The starting design is a 69-residue helical minibinder that rests two stretches of its chain against its target, a DinB-like domain-containing protein from an Acidobacteriota bacterium. All structures and binding outcomes here are computed, not measured.

Target sequence: MESTMNRRELETLFLTLESTPALLARAASEVPEDSVRQRGTAGGFSLVEHVWHLADLEREAYGVRIRRLLTEDEPVLSNFEGDRVARERMYLRRDLAEGLLAFTTARTRNLQRLREVSAEDWKRAGRQEGIGRIELSDVPRMMTEHDRAHGVEIAELVAELRDRIVPPPSRPPRVSAFA

Starting design: MTPEEEIRELIRKGEKRNVLTYAEIRALIRLVPYIDKELKEKVERLAKVAANYGRPGASELLKKLEEIK

Folding the sequences together gives this model.
Amino acid sequence: MESTMNRRELETLFLTLESTPALLARAASEVPEDSVRQRGTAGGFSLVEHVWHLADLEREAYGVRIRRLLTEDEPVLSNFEGDRVARERMYLRRDLAEGLLAFTTARTRNLQRLREVSAEDWKRAGRQEGIGRIELSDVPRMMTEHDRAHGVEIAELVAELRDRIVPPPSRPPRVSAFA
Amino acid sequence: MTPEEEIRELIRKGEKRNVLTYAEIRALIRLVPYIDKELKEKVERLAKVAANYGRPGASELLKKLEEIK
């Protein structure tokens, strides 16, 4: 019998994970369209890169990991090579709205699958490259942690890009009493 | 703040969040020359988690950590 605390914690994670698509859409609405490819002074991902990274990782990492943990005994799960994938797929050239839809679709599919997981199947385990043994029950927490890291960076990026929209104050004219 | 103090603060932040940000990864890459054997083990664990999440720069950090004896 699963404890009531575990069910409450899991539902909290699901609610948090369900909110990420709306948070990304809000971030996209808060910057001019011509700024979505601009990287901040920290030098990380632009908004379009964040969104496509999240979309592809959701489908190809979390989606694959959930399916394999449910269908295989003790699978060996590889990492998602985010830097290489971002360069090879040229995220900077991709459409932001298409990425938002891809992420929302993949997240919705993953959450639908996770909400149907039986009590017994939450204990199914495998080995994650670089981490070691994980159980399916670890995956929603890992997804939440990953979302939060991108969320911090996106919020900082959006704030910086919105500052660029406001024109700088004009310099006061120099006035000479003679000349 | 000394390089070692900065590294330990980055480790603390990464351990609390369980995921390094890009800025934290870039800072650790810059600080690699100051990472001793004890700190290497802690940073490497965080870098492996970041690589699992596909974080930009995580693979580069892991590569540079391997160059420490």

In the first stretch, binder residues Asn18 to Tyr22 lie along the target helix bearing Glu145, Ala149 and Glu153, and reach a target loop at Gly43 and Gly44. The second, Lys48 to Gly57, runs from the binder's third helix into a loop. It meets the same target helix around His146 and His150, along with the target's Arg65, Asp83 and Ile131. Each trial edits the best design so far and is compared with it.

What does Thr21Asn + Ala51Asn do? The binder's loop residue Thr21 rests against the target's Glu153, while Ala51, in the third helix, only grazes the target's Asn79 and Phe80.

Prediction: The variant is expected to be a weaker binder and is set aside. Each asparagine touches what its predecessor did, so the contacts neither explain the loss nor show which edit causes it.

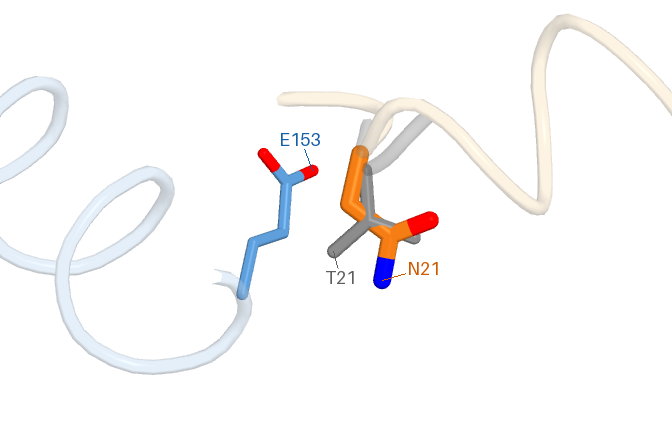
Thr21Asn beside the target's Glu153, with the old side chain in gray, the new one in orange and target residues in blue. Throughout, dashed lines are the polar contacts of just the one model drawn; the discussion ignores those that don't recur across predictions.

How does Arg55Val fare? From the loop after the binder's third helix, Arg55 lies against the target's His150, hydrogen-bonds to it and forms a salt bridge with the target's Glu153.

Prediction: This design is expected to be a much weaker binder, and it cannot be placed reliably on the target. Short, uncharged valine probably has no way to replace arginine's polar contacts.

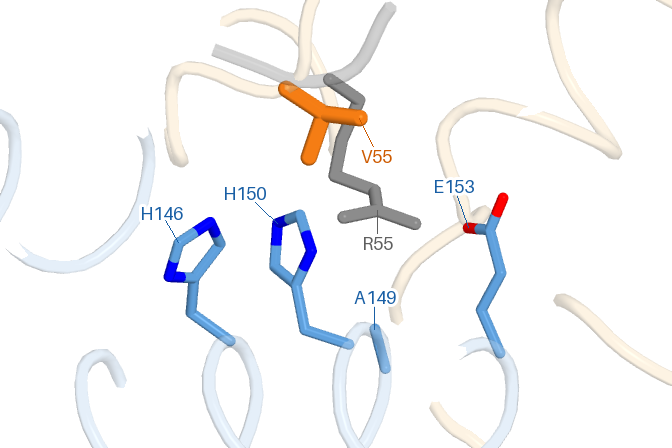
Arg55Val with the target's His146, Ala149, His150 and Glu153.

What about Ser59Glu, in the binder's fourth helix, where serine just brushes the target's Glu81?

Prediction: Binding is expected to be about the same, and serine stays. The glutamate finds no lasting partner, which suggests that this position lies at the margin of the interface.

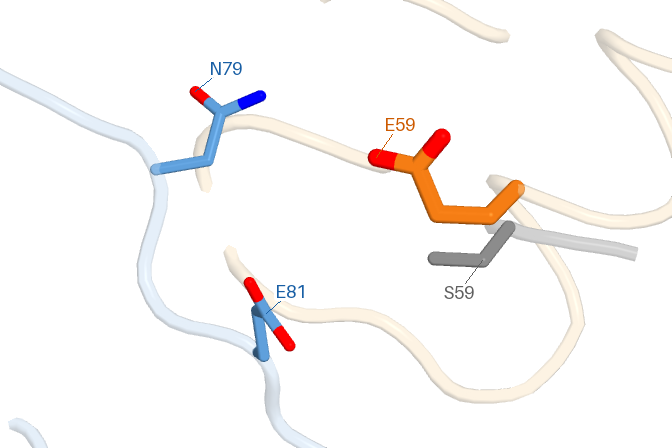
Ser59Glu with the target's Asn79 and Glu81.

What follows from Arg55Tyr + Gly57Glu? In this binder loop, Arg55 holds the target's His150 and Glu153, and the backbone of Gly57 hydrogen-bonds to the target's Asp83.

Prediction: The result is expected to be a much weaker binder, with no dependable binding arrangement. Tyrosine gives up the positive charge, and glutamate may both restrict the loop and repel the target's Asp83. Either edit could be responsible.

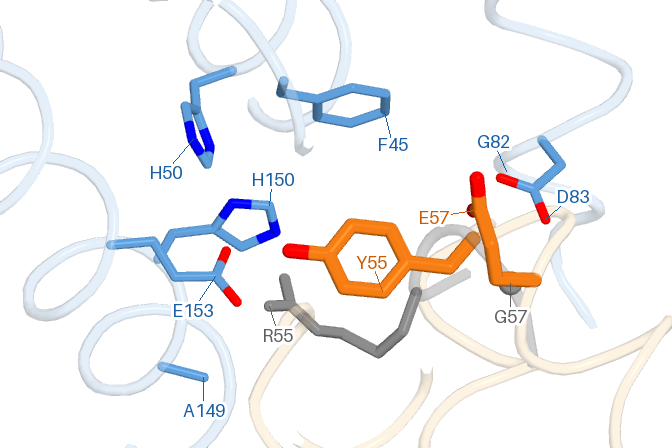
Arg55Tyr + Gly57Glu laid onto the earlier design's pose, near the target's Phe45, Asp83, His150 and Glu153.

What happens with Arg55Lys, which offers the target's His150 and Glu153 a different positive side chain in place of arginine?

Prediction: It is expected to be an equally good binder, so Arg55 remains. Lysine keeps the salt bridge but loses the contacts with the target's His150. Elsewhere, the binder's Tyr22 reaches the target's Ala42, and the backbone of the binder's Tyr53 bonds to the target's His53. The charge seems to matter more than the particular residue carrying it.

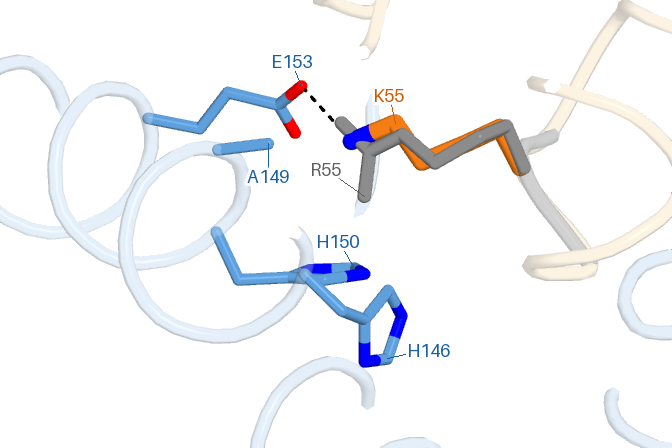
Arg55Lys with the target's His146, Ala149, His150 and Glu153.

And if Arg55Ala cuts the side chain that meets the target's His150 and Glu153 down to a methyl group?

Prediction: The alanine version is expected to be a weaker binder. Ala55 merely skims the target's Asp83, and the binder's Tyr53 loses its contacts with the target's Met142 and its hydrogen bond to the target's Glu145. Removing the salt bridge may loosen the neighboring interface too.

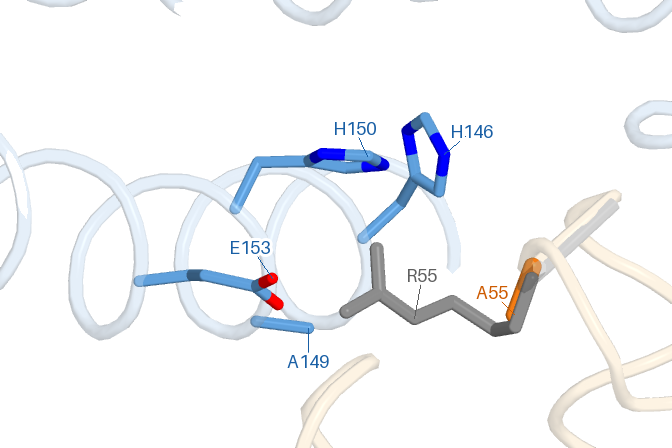
Arg55Ala with the target's His146, Ala149, His150 and Glu153.

How does the design respond to Tyr22Arg? In the binder's second helix, Tyr22 lies against the target's Gly43 and Gly44, while its backbone hydrogen-bonds to the target's Glu153.

Prediction: It is expected to be a much weaker binder, and its position on the target becomes uncertain. Glycines expose a patch of backbone that an aromatic ring can cover, and a flexible, charged arginine is probably a poor substitute.

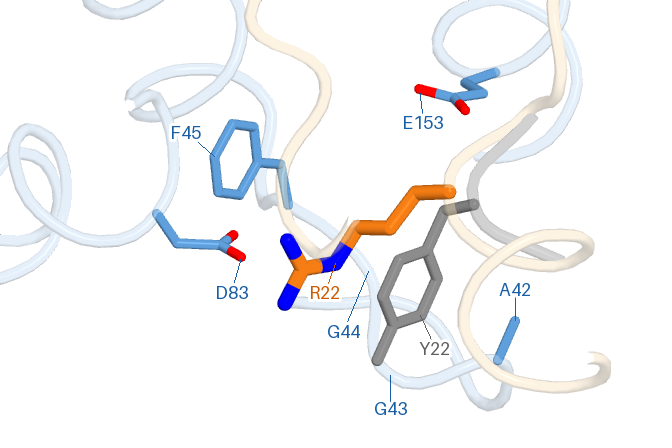
Tyr22Arg with the target's Gly43, Gly44, Phe45 and Glu153.

What if Tyr22Ile instead replaces the ring on the target's Gly43 and Gly44 with a branched hydrocarbon?

Prediction: No real change in binding is expected, and tyrosine is retained. Ile22 keeps the backbone hydrogen bond and nestles against the target's Gly44, Phe45 and Glu153, while the binder's Arg26 bonds to the backbone of the target's Gly43. The site appears to accept nonpolar bulk in more than one shape.

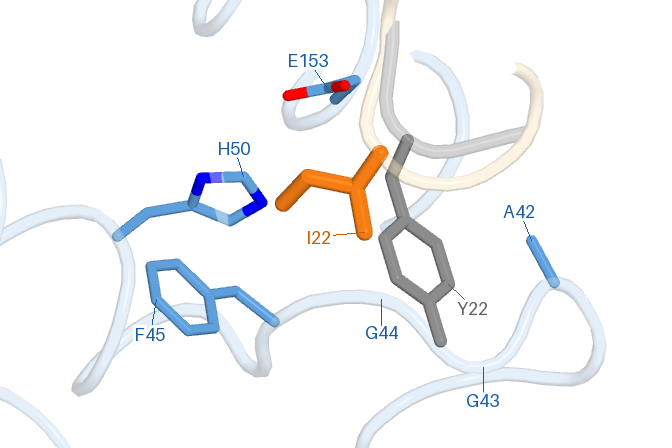
Tyr22Ile with the target's Gly43, Gly44, Phe45 and Glu153.

What comes of Asn52Arg + Pro56Glu? Asn52, in the binder's third helix, touches the target's Gln128 and Ile131 and hydrogen-bonds to the target's Asn79 and, through its own backbone, to the target's Arg65. The binder's loop residue Pro56 leans on the target's Phe45.

Prediction: A much weaker binder is expected, and no trustworthy complex emerges. Arginine may be repelled by the target's Arg65, while glutamate removes a rigid, nonpolar partner for the target's Phe45. This trial cannot separate the two.

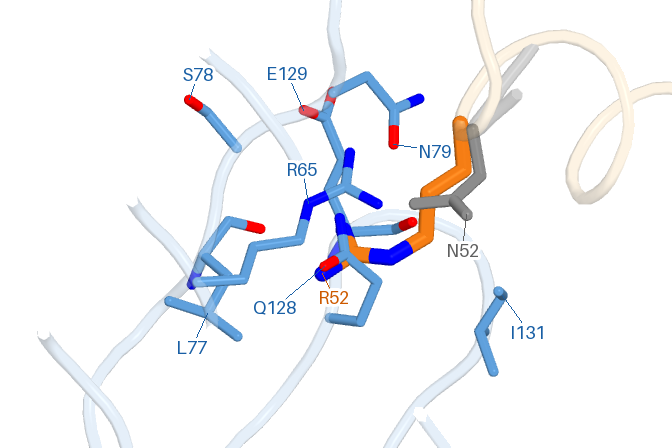
Asn52Arg laid onto the earlier design's pose, near the target's Arg65, Asn79, Gln128 and Ile131.

What is the effect of Tyr53Gly? At the end of the binder's third helix, Tyr53 presses on the target's Met142 and His146. Its hydroxyl bonds to the target's Glu145 and Met142 backbone, and its own backbone bonds to the target's His146.

Prediction: This variant is expected to be a much stronger binder and becomes the best design so far. Of those contacts, only the backbone bond survives, so they do not explain the gain. Perhaps the ring crowds the interface, or glycine lets the chain turn out of the helix with less strain. A side chain with many contacts is not necessarily helping.

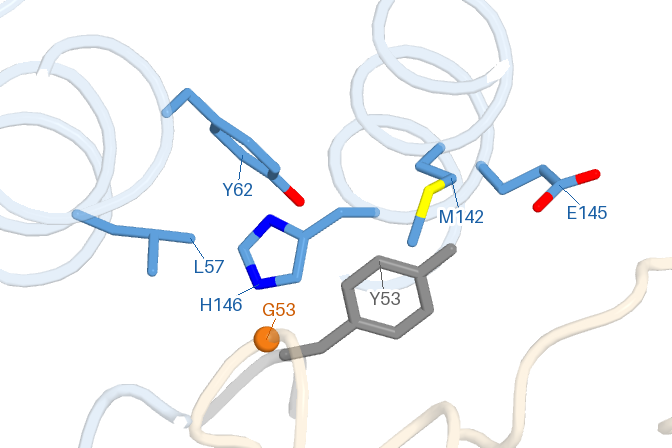
Tyr53Gly with the target's Leu57, Tyr62, Met142, Glu145 and His146.

With Gly53 in place, what does Lys48Arg + Asn52Ser do to the same helix? Lys48 touches the target's Gly130. Asn52 now hydrogen-bonds to the target's Gln128, still contacts the target's Gln128 and Ile131, and keeps its backbone bond to the target's Arg65.

Prediction: The new design is expected to be a stronger binder, and both edits are carried forward. Arg48 still meets the target's Gly130, and Ser52 retains the backbone bond and rests on the target's Gln128. The binder's Arg55 gains contact with the target's Ala149, while the binder's Arg17 leaves the target's Arg148. The helix may settle a little differently, but neither edit can be credited alone.

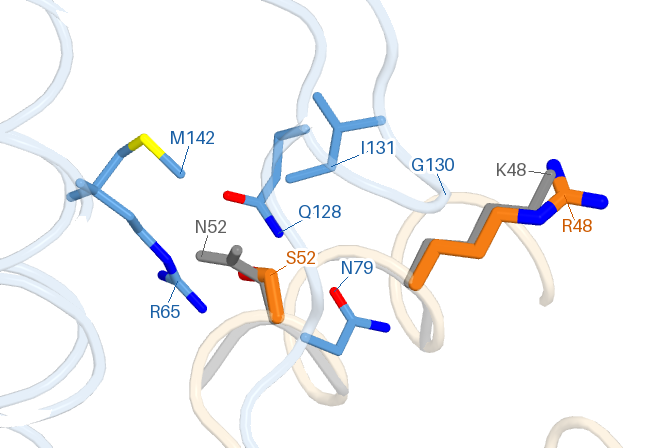
Lys48Arg + Asn52Ser with the target's Arg65, Gln128, Gly130 and Ile131.

Where does Ser52Ile + Arg55Gln lead? Ser52 meets the target's Arg65 and Gln128, and Arg55 stretches across the target's His146, Ala149 and His150 to pair with its Glu153.

Prediction: This combination is expected to be a much weaker binder. Ile52 adds contact with the target's Ile131 and Met142, and Gln55 still bonds to the target's His150, but the salt bridge disappears. So does a backbone bond from the binder's Gly53 to the target's His53, and the binder's Tyr22 shifts from the target's Gly43 toward its Phe45. Given the earlier trials at position 55, the lost charge is the likelier cause.

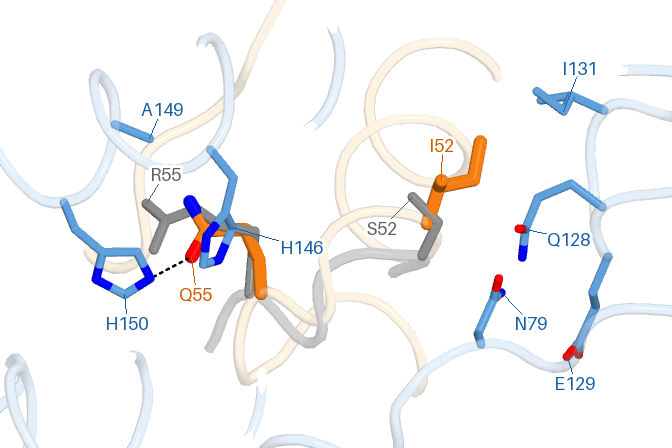
Ser52Ile + Arg55Gln with the target's Gln128, Ile131, His146 and His150.

What does Ser52Ile do alone, replacing the serine beside the target's Arg65 and Gln128?

Prediction: The design is expected to be a comparable binder, so Ser52 stays. Isoleucine again reaches the target's Ile131 and Met142 and adds a backbone-to-backbone bond with the target's Phe80, without evident benefit. This points to Arg55Gln as the source of the previous loss.

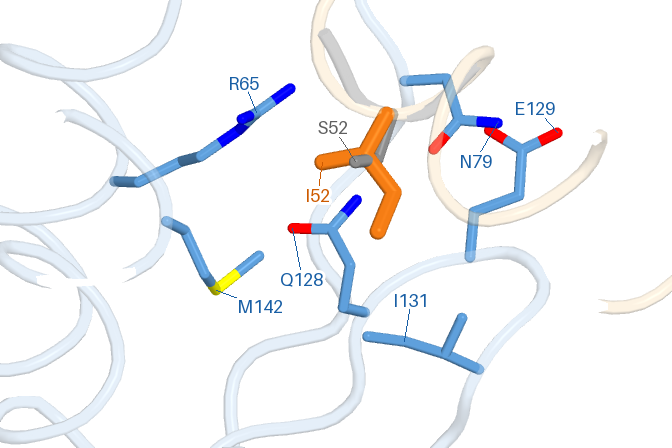
Ser52Ile with the target's Arg65, Gln128, Ile131 and Met142.

How about Ala51Leu, which enlarges a third-helix residue that only lightly touches the target's Asn79 and Phe80?

Prediction: Neither a stronger nor a weaker binder is expected, and alanine is kept. Leucine makes the same glancing contact, so its extra bulk probably finds no pocket to fill.

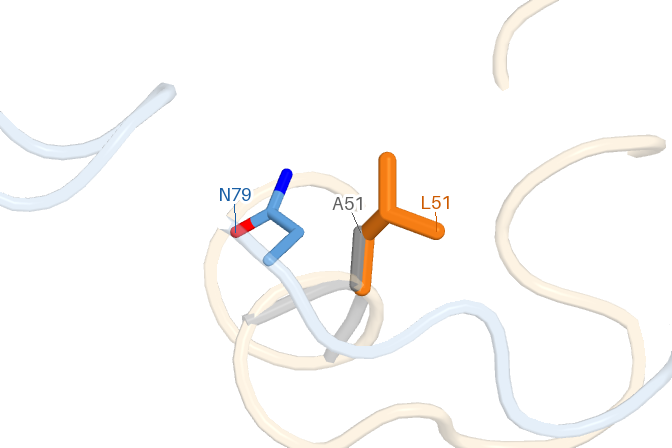
Ala51Leu beside the target's Asn79.

What results from Arg26Pro + Val49Met? Arg26, in the binder's second helix, has no consistent contact with the target, while Val49, in the third, sits against the target's Ile131.

Prediction: The edited design is expected to be a much weaker binder. Pro26 stays clear of the target and Met49 keeps valine's partner. The binder's Tyr22 gains packing against the target's Glu153, and Arg55 loses the target's Ala149. These small shifts hardly explain the loss. Proline lacks a backbone amide hydrogen and may disrupt the helix, though methionine could contribute as well.

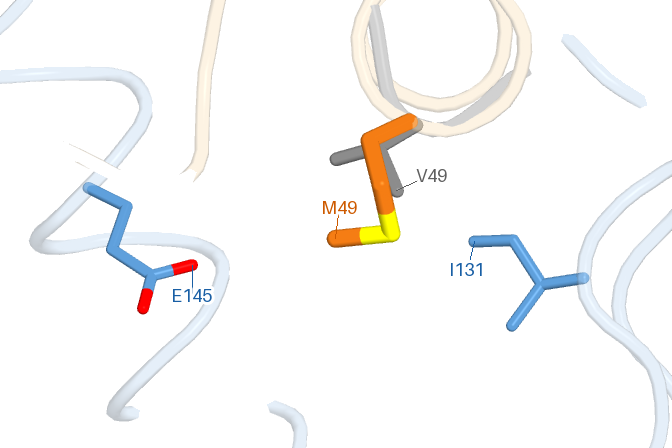
Val49Met with the target's Ile131 and Glu145.

What does Thr21Ile change? In the best design so far, this loop threonine makes only faint contact with the target's Glu153.

Prediction: With isoleucine, the design is expected to be a stronger binder, and the edit is kept. Ile21 lies across the target's Ala149, Val152 and Glu153, and the binder's Arg17 regains the target's Arg148. Isoleucine probably covers this partly nonpolar helix face better than polar threonine or asparagine can.

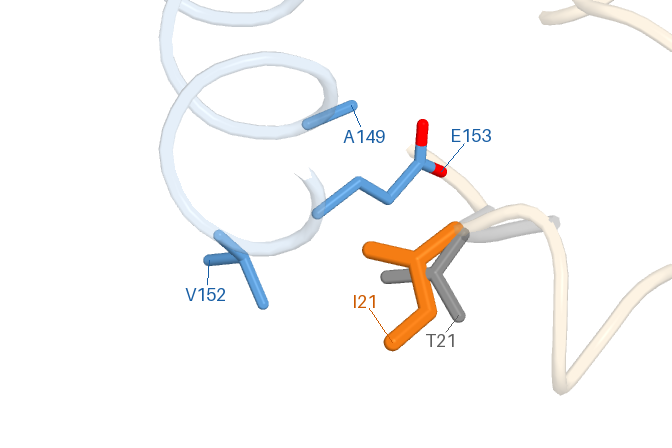
Thr21Ile with the target's Ala149, Val152 and Glu153.

The best design overall carries Thr21Ile + Lys48Arg + Asn52Ser + Tyr53Gly. It is expected to be a much stronger binder than the starting design, and its interface is modelled with confidence.

Final design: MTPEEEIRELIRKGEKRNVLIYAEIRALIRLVPYIDKELKEKVERLARVAASGGRPGASELLKKLEEIK

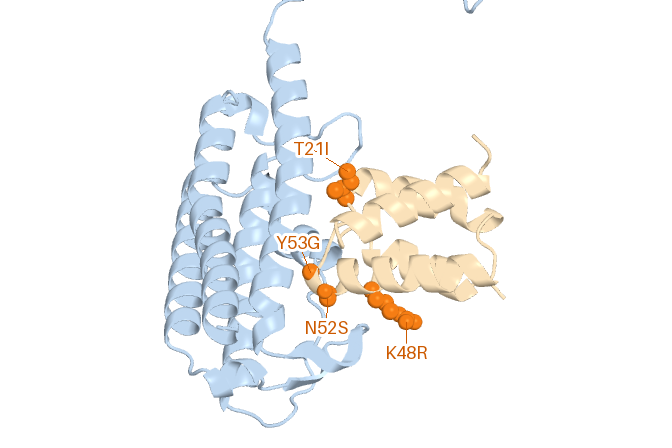
The final complex, with the target in pale blue, the binder in pale orange and side chains that differ from the start as orange spheres.

The predictions favor a binder that holds the target helix from Glu145 to Glu153 with both charged and nonpolar contacts. Binder position 55 needs a long positive side chain, arginine or lysine, to pair with the target's Glu153. Position 21 favors isoleucine over the target's Ala149 and Val152, and position 22 takes tyrosine or isoleucine against the target's glycine loop. At position 53, glycine is strongly preferred to tyrosine. Arg48 and Ser52 are favored as a pair. The binder's Arg17, Asn18, Val19, Val49, Pro56 and Gly57 complete the modelled interface, though none is tested alone.

The predictions argue against a neutral residue at binder position 55 or an arginine at 22. Proline in the second helix and new charges at 52, 56 or 57 are also suspect, although each appears only alongside another edit. Larger side chains at 51, 52 or 59 bring no predicted gain, even where they add contacts.